# Fitting a minibinder to the helices and loop of CsoR

How does a small protein grip a surface that is greasy in some places and charged in others? This site on CsoR, a copper-sensing transcriptional repressor from Clostridium, runs along helices that mix hydrophobic and charged side chains, and takes in a loop with acidic residues. A binder must cover the grease without stranding the charges.

Target sequence: MSQRDSKKDIQVRLRRIEGQVKGIEKMMDNDACCKEVLVQIAAVRAAINKVGTLILKNFAQECMIKEDATIEEEAKIDELLSTLTMFMK

The starting minibinder, which meets the target with two helices: DDDDDDDDDIDELLLKLQILEFLEYLLFAHIIFLIKPYKREVKAIEASGDDGSEEERREARRKLRRSILEAFEKIDDLDDEAEEIVAELAQ

Predicted starting complex, target first:
């Protein structure tokens, strides 16, 4: 899957998440039971997590495309480390 | 004998989803634990000053690249399982 196709896939996933969040808002307006709402929240959490892991995977692949250990390529490894550390906080 | 299997199935699916998210967190931590020793190894190779140190750095980087990509393939597998669980929850 190309980078352009990966970006489109992420955008489609984000639009789906937007619809899911609006659906939860409507459930709250209709006084849906707590368990039913929390099931949908769990689904949204999983969908957002998938977007995050896709973004991180694409970034990691870009950081390691080249084998060369030049200053620029090592700086990309430092960026990957910093990004992963920040994402996990 | 009245059956509460639907509620038990939902609870099991939610627990599996939480376990998958935790395993994914551990895989991210694993990647961080791969990068830090790599950085120390590269510094040690550069400090040695040997003529062959460039190939040693390339090999260390190649091993890191392979290990990180393998970890992301496992993350992909966990994400695929999570998507299946979410689809079942939506039924």
């Amino acid at each position: 899957m190309s980078q352009r196709d990966s970006k489109k896939d992420i955008q489609v996933r984000l639009r789906r998440i937007e619809g899911q969040v609006k659906g939860i808002e409507k459930m709250m307006d209709n006084d849906a039971c707590c368990k039913e709402v929390l099931v949908q929240i769990a689904a949204v959490r999983a969908a957002i997590n998938k977007v995050g892991t896709l973004i991180l995977k694409n970034f990691a692949q870009e950081c390691m495309i080249k084998e060369d250990a030049t200053i620029e390529e090592e700086a990309k490894i430092d960026e990957l480390l910093s990004t992963l550390t920040m994402f996990m906080k | 004998d009245d059956d509460d299997d639907d509620d038990d199935d939902i609870d099991e699916l939610l627990l599996k989803l939480q376990i998958l998210e935790f395993l994914e967190y551990l895989l991210f931590a694993h990647i961080i634990f791969l990068i830090k020793p790599y950085k120390r190894e590269v510094k040690a190779i550069e400090a040695s000053g040997d003529d062959g140190s460039e190939e040693e750095r390339r090999e260390a980087r190649r091993k890191l690249r392979r290990s990180i990509l393998e970890a992301f393939e496992k993350i992909d597998d966990l994400d695929d399982e999570a998507e299946e669980i979410v689809a079942e929850l939506a039924q």

All structures and binding effects here are computed estimates, and only experiments could confirm them. Each candidate adds mutations to the incumbent, the best design so far, and is compared with it. Mutations are always in the binder.

## The hydrophobic patch and the loop

Problem: What comes of I to K at position 32 and K to E at position 39, both in helix 1?

Solution: The pair is predicted to be neutral, so the incumbent stays. K32 keeps isoleucine's contacts with target L81, L84 and M88, as lysine's long hydrocarbon stem allows, and hydrogen-bonds to target T85. E39 gives up salt bridges to target E74 and D78 and sits near D78's like charge, at no evident net cost.

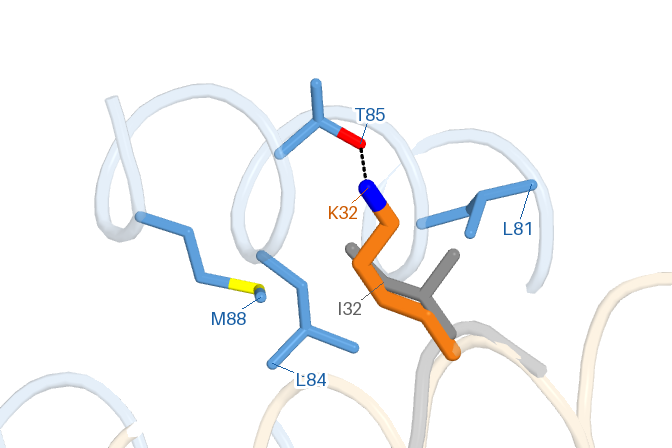
I to K at position 32 beside target L81, L84, T85 and M88, with the old side chain gray, the new one orange and target residues blue. Dashes in these pictures mark polar contacts in a single prediction; the text goes by what most predictions agree on, which may be fewer bonds.

Problem: How does helix 2 take R to I at position 57, R to Q at position 61 and R to M at position 65?

Solution: This candidate is predicted to bind worse and is dropped. Binder R61 hydrogen-bonds to the target backbone at C63, K66 and D68 and pairs with target E73 and E74; glutamine only grazes the area. I57 loses target A69, while M65 trades a backbone hydrogen bond for wider nonpolar contact. Removing positive charge beside an acidic region plausibly contributes.

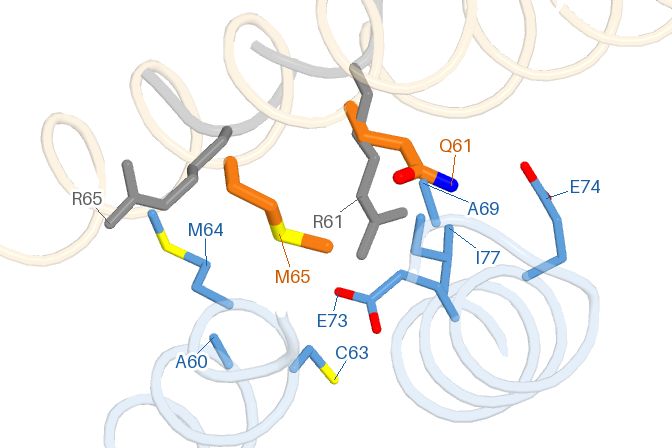
R to Q at position 61 and R to M at position 65, with target C63, M64, E73, E74 and I77.

Problem: What about L to I at position 64 and L to V at position 69, in helix 2?

Solution: Together they are expected to hurt and are discarded. The leucines brush target I77 and Q61 respectively, and neither replacement holds a steady contact. Binder Y38 also loses its hydrogen bond to target E74. Side chains branched near the backbone suit helices less well, which may matter here.

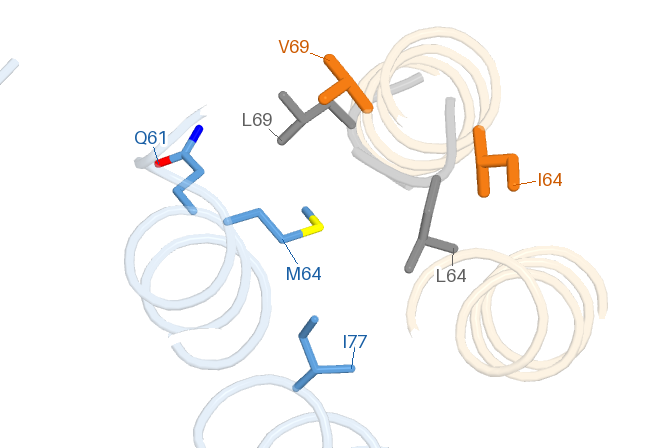
L to I at position 64 and L to V at position 69, near target Q61, M64 and I77.

Problem: Does anything change with Y to F at position 25 in helix 1 and L to S at position 69?

Solution: Predicted binding holds level, and the incumbent remains. F25 lies against target M88 as tyrosine does, suggesting the hydroxyl is dispensable. Serine gives up only a faint touch on target Q61.

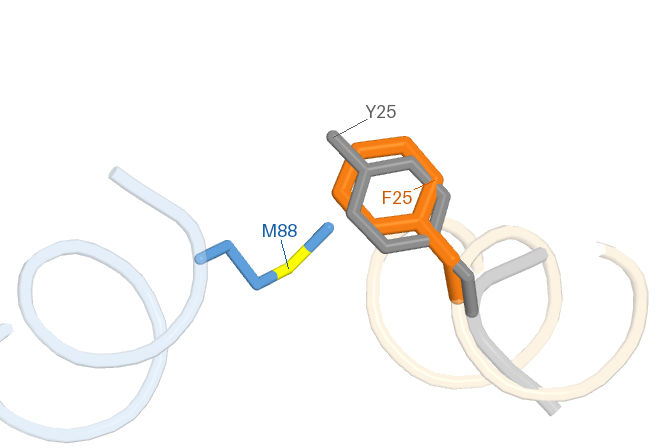
Y to F at position 25, next to target M88.

Problem: What follows from D to L at position 7, early in helix 1, with R to Q at position 61?

Solution: The combination is predicted to be deleterious and is set aside. L7 still touches target K35 but cannot form aspartate's salt bridge. Q61 reaches target A69 and hydrogen-bonds to target E73, yet lacks arginine's backbone bonds and charge pairs. Either loss could be responsible.

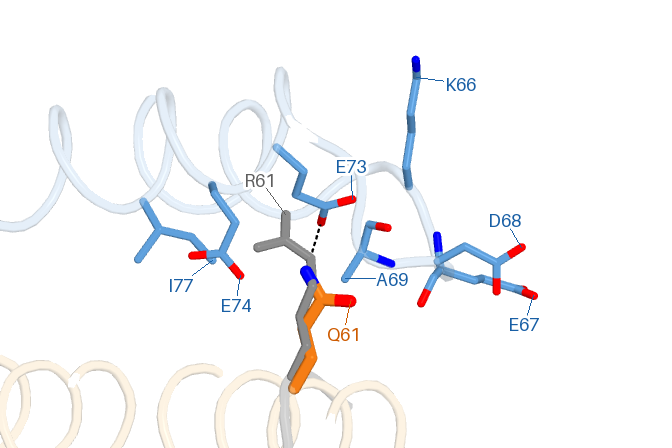
R to Q at position 61, with target K66, E67, D68, A69, E73, E74 and I77.

## Along the helical face

Problem: What do D to Y at position 7, A to Y at position 29 and I to Y at position 75 do together?

Solution: The three tyrosines are expected to hurt, so none is kept. In helix 1, Y29 gains contact with target M88, but Y7 loses the salt bridge to target K35. In helix 2, Y75 loses isoleucine's contact with target T53. Added bulk does not guarantee added contact.

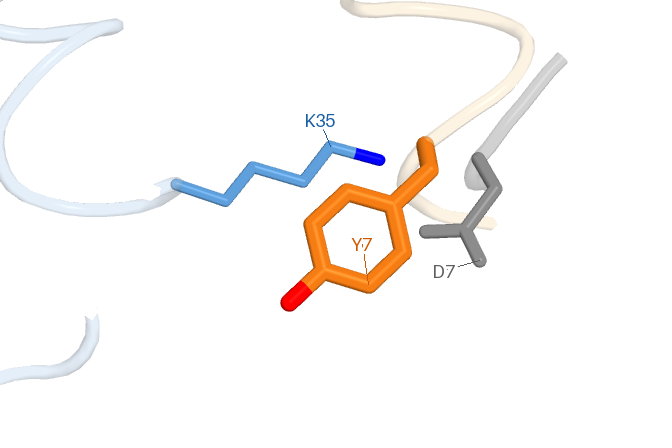
D to Y at position 7, near target K35.

Problem: How does helix 1 respond to I to V at position 10 and K to E at position 39?

Solution: The predicted effect is neutral, leaving the incumbent in place. V10 skims target K35 and V39, as isoleucine does. E39 again swaps its salt bridges for a like charge near target D78, while binder R57 picks up target E74, perhaps compensating.

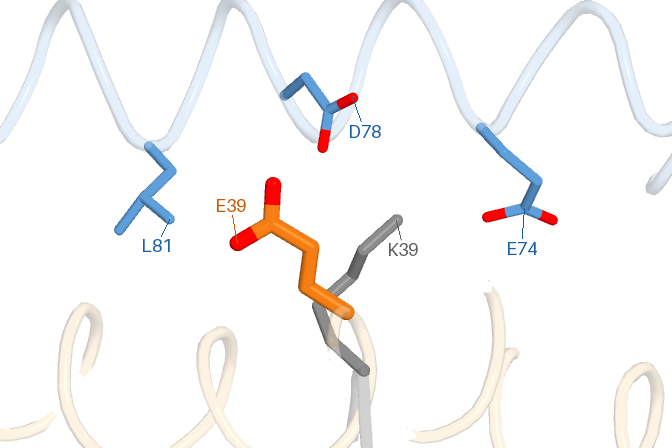
K to E at position 39, with target E74, D78 and L81.

Problem: What happens with F to L at position 28, in the middle of helix 1?

Solution: This candidate is predicted to bind better and becomes the incumbent. Leucine keeps phenylalanine's contacts with target L56, F87 and M88 but lets go of T53 and L84. Binder Y25 gains a hydrogen bond to the backbone of target M88. The smaller, flexible side chain may let the helices settle together more comfortably.

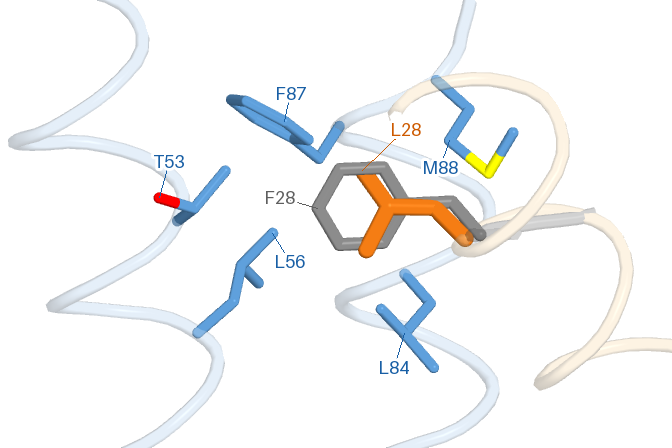
F to L at position 28, among target T53, L56, L84, F87 and M88.

Problem: What of R to K at position 61, I to F at position 75 and D to S at position 79, all in helix 2?

Solution: Predicted binding is far worse, and the set is rejected. K61 retains part of arginine's network but loses its bonds to target C63 and E74. S79 forfeits aspartate's salt bridge to target K50 and hydrogen bond to target T53. F75 still touches T53. This candidate alone cannot apportion the damage.

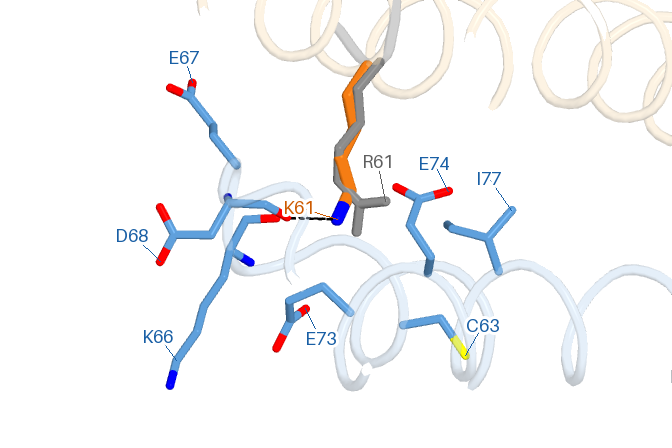
R to K at position 61, with target C63, K66, E67, D68, E73, E74 and I77.

Problem: And I to F at position 75 by itself?

Solution: It too is predicted to bind far worse and is dropped. Contact with target T53 survives, but binder E24 loses its hydrogen bond to target N49, and binder D76 loses its packing against target K57. A ring here probably disturbs how the helices seat, consistent with the earlier tyrosine. This mutation could account for the previous result on its own.

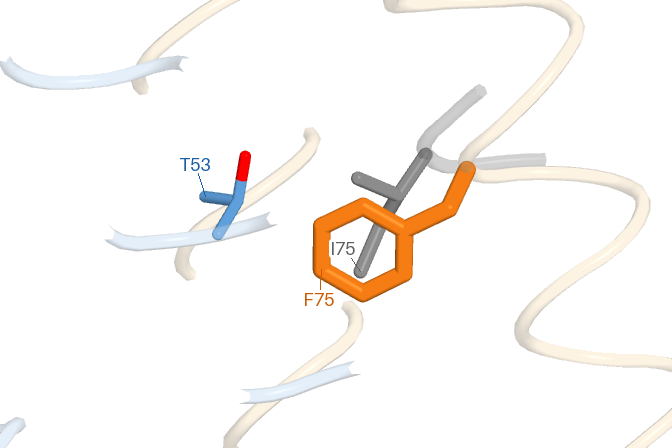
I to F at position 75, beside target T53.

## Around the loop and its flanks

Problem: What results from R to Y at position 61 with L to F at position 69?

Solution: The pair is expected to help and is carried forward as the incumbent. Y61 gives up arginine's salt bridges but spreads across target M64, E67, D68, A69, E73 and I77, keeping a hydrogen bond to the backbone of target K66. F69 rests against target Q61 and M64, where leucine only brushes Q61. Broad aromatic contact may outweigh the lost charge pairs, though neither mutation is tested alone.

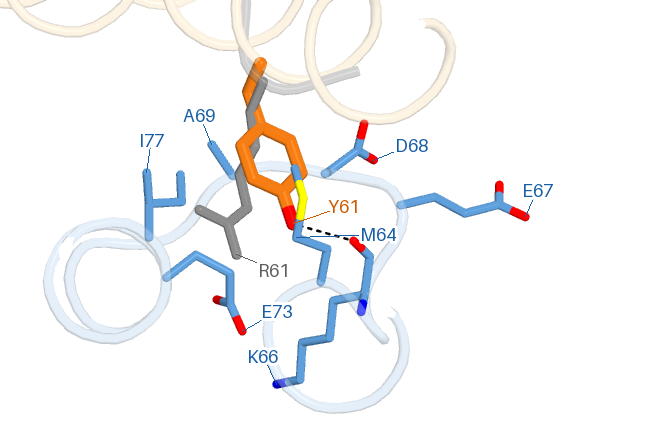
R to Y at position 61, with target M64, K66, E67, D68, A69, E73 and I77.

Problem: What about E to R at position 46, R to K at position 65 and A to L at position 90?

Solution: These are predicted to be neutral and are not kept. R46, in helix 1, comes within light reach of target I71 and E74. K65 loses arginine's backbone bonds to target I65 and K66, keeps the one to M64 and pairs with E67. L90, at the end of helix 2, newly meets target A43. Gains and losses may cancel.

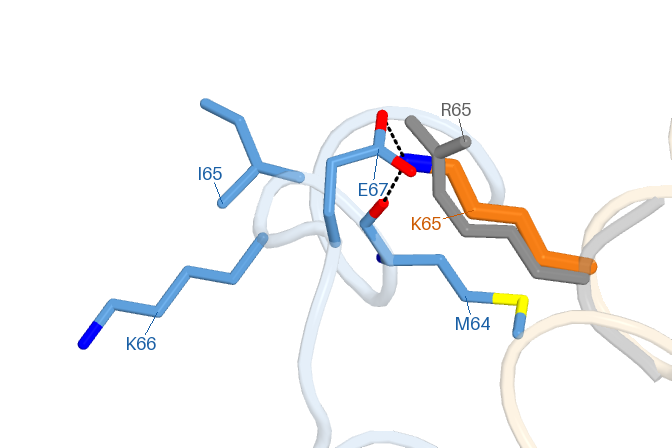
R to K at position 65, beside target M64, I65, K66 and E67.

Problem: Does Y to T at position 25 make a difference?

Solution: Predicted binding is about the same, and the incumbent stands. Threonine loses the backbone hydrogen bond to target M88 and keeps only a glancing contact. As with phenylalanine earlier, this position appears forgiving.

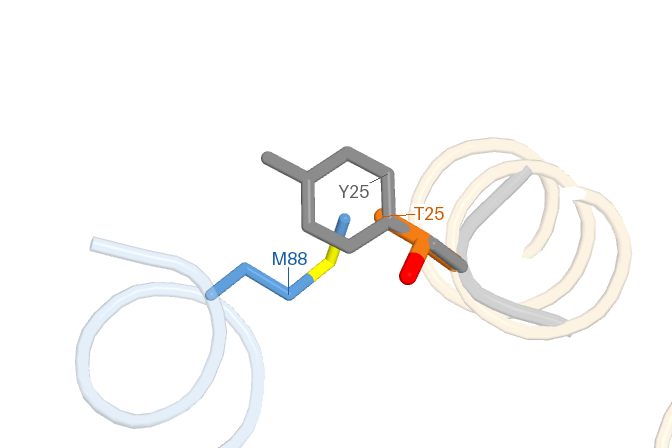
Y to T at position 25, near target M88.

Problem: What is the effect of K to D at position 36, in helix 1, and Y to E at position 61?

Solution: The candidate is predicted to be strongly deleterious and is discarded. D36 loses lysine's contact with target L81. E61 abandons the loop and puts a negative charge beside target E73, while binder Y38 loses target E74. Repulsion and lost packing probably both contribute.

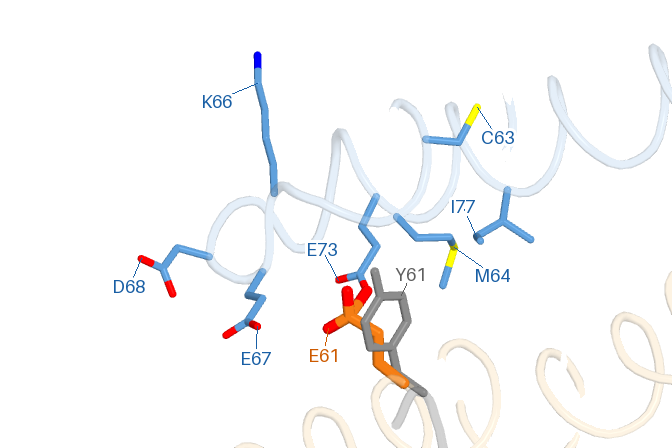
Y to E at position 61, with target C63, M64, K66, E67, D68, E73 and I77.

## The center and rim of the interface

Problem: How do E to V at position 24 and A to E at position 29, in helix 1, combine with A to L at position 90?

Solution: The trio is predicted to be beneficial and becomes the incumbent. V24 drops glutamate's hydrogen bond to target N49 and just grazes target T53. E29 reaches target M88 more fully than alanine, and L90 adds contact with target A43. Binder D80 and E83 gain salt bridges to target K50. No single mutation can claim the credit, and L90 has already appeared in a neutral set.

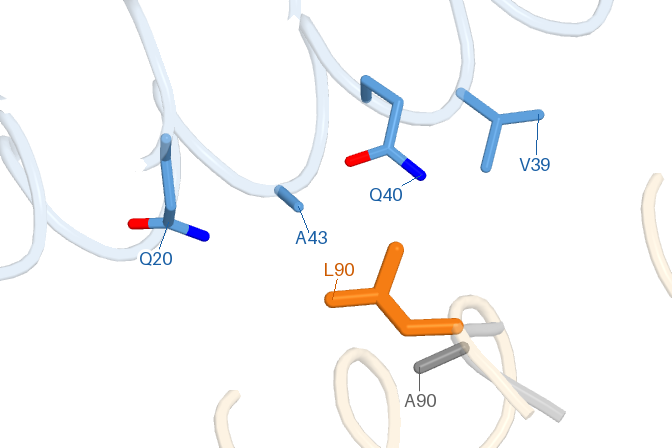
A to L at position 90, near target Q20, V39, Q40 and A43.

Problem: What comes of E to R at position 29, V to I at position 42 and E to V at position 73?

Solution: They are expected to have little effect, so the incumbent holds. R29 touches target M88 as glutamate does, suggesting that charge matters little there. I42 in helix 1 still only skims target E74, and V73 in helix 2 loses a faint contact with target K57.

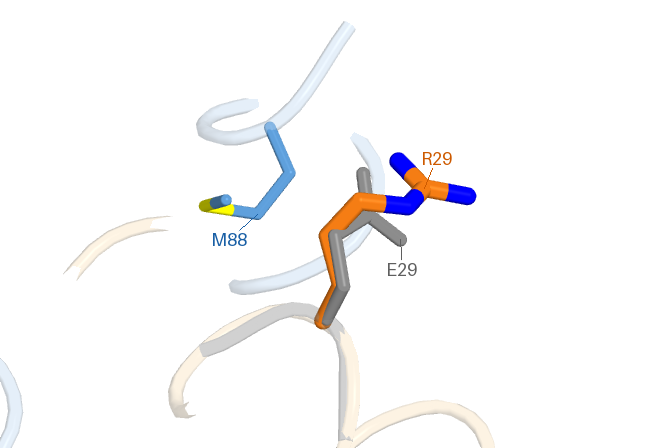
E to R at position 29, beside target M88.

Problem: What does R to K at position 58 do in helix 2?

Solution: It is predicted to be neutral and is not adopted. Arginine by now only brushes target D68 and A69, and lysine brushes A69 with the same charge, so little seems to be at stake.

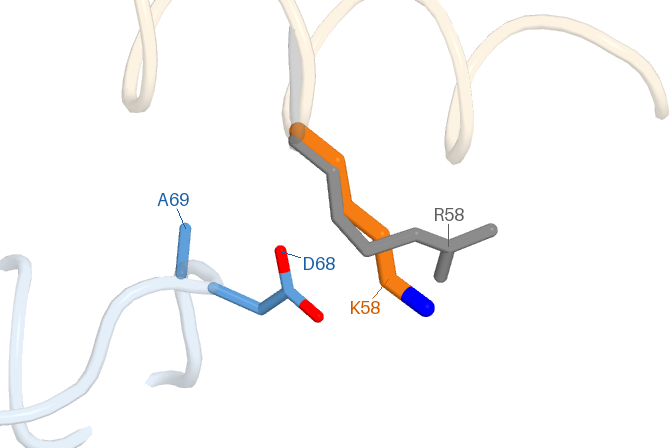
R to K at position 58, near target D68 and A69.

Problem: How does L to Y at position 28 fare?

Solution: Tyrosine is predicted to bind worse, so leucine stays. Y28 keeps target L56 and M88, adds F87 and hydrogen-bonds to T53. However, binder I10, L17 and E29 lose contacts with target K35, A46 and M88 respectively. As with phenylalanine, a ring may crowd this spot despite touching more of the target.

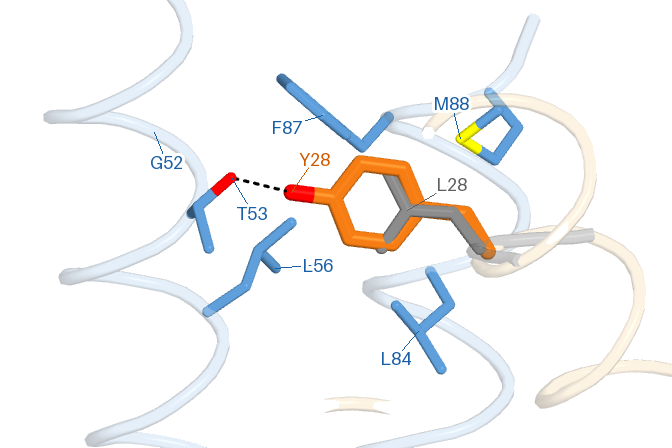
L to Y at position 28, among target G52, T53, L56, L84, F87 and M88.

## What CsoR wants from a binder

The best design carries V24, L28, E29, Y61, F69 and L90. It is predicted to bind far better than the start, with a confidently modelled interface.

Final sequence: DDDDDDDDDIDELLLKLQILEFLVYLLLEHIIFLIKPYKREVKAIEASGDDGSEEERREAYRKLRRSIFEAFEKIDDLDDEAEEIVAELLQ

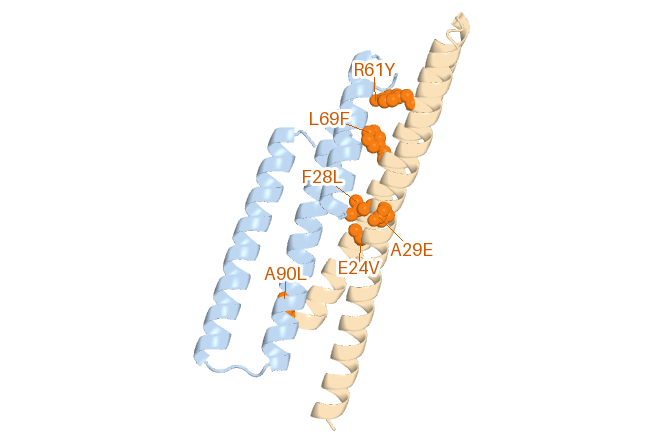
The final complex, with the target pale blue, the binder pale orange and side chains that differ from the start as orange spheres.

The predictions favor compact aliphatic side chains at the center: leucine at binder position 28 against target L56 and M88, and isoleucine at 75 against target T53. Binder I31, I32 and I35 cover the target's L80, L81 and L84, with binder F72 against target L56, K57 and A60.

Around the loop, they favor binder Y61 and F69 together, enclosing target M64, with a basic residue at 65 bonding to the backbone. Elsewhere the modelled interface pairs binder D7, E21, D76, D80 and E83 with target lysines and arginines, though none of these is tested alone. Binder positions 25, 39 and 58 look tolerant.

The predictions argue most clearly against rings at binder positions 28 and 75. Less certainly, since other mutations accompany them, they disfavor glutamate or glutamine at 61 and the loss of aspartate at 7.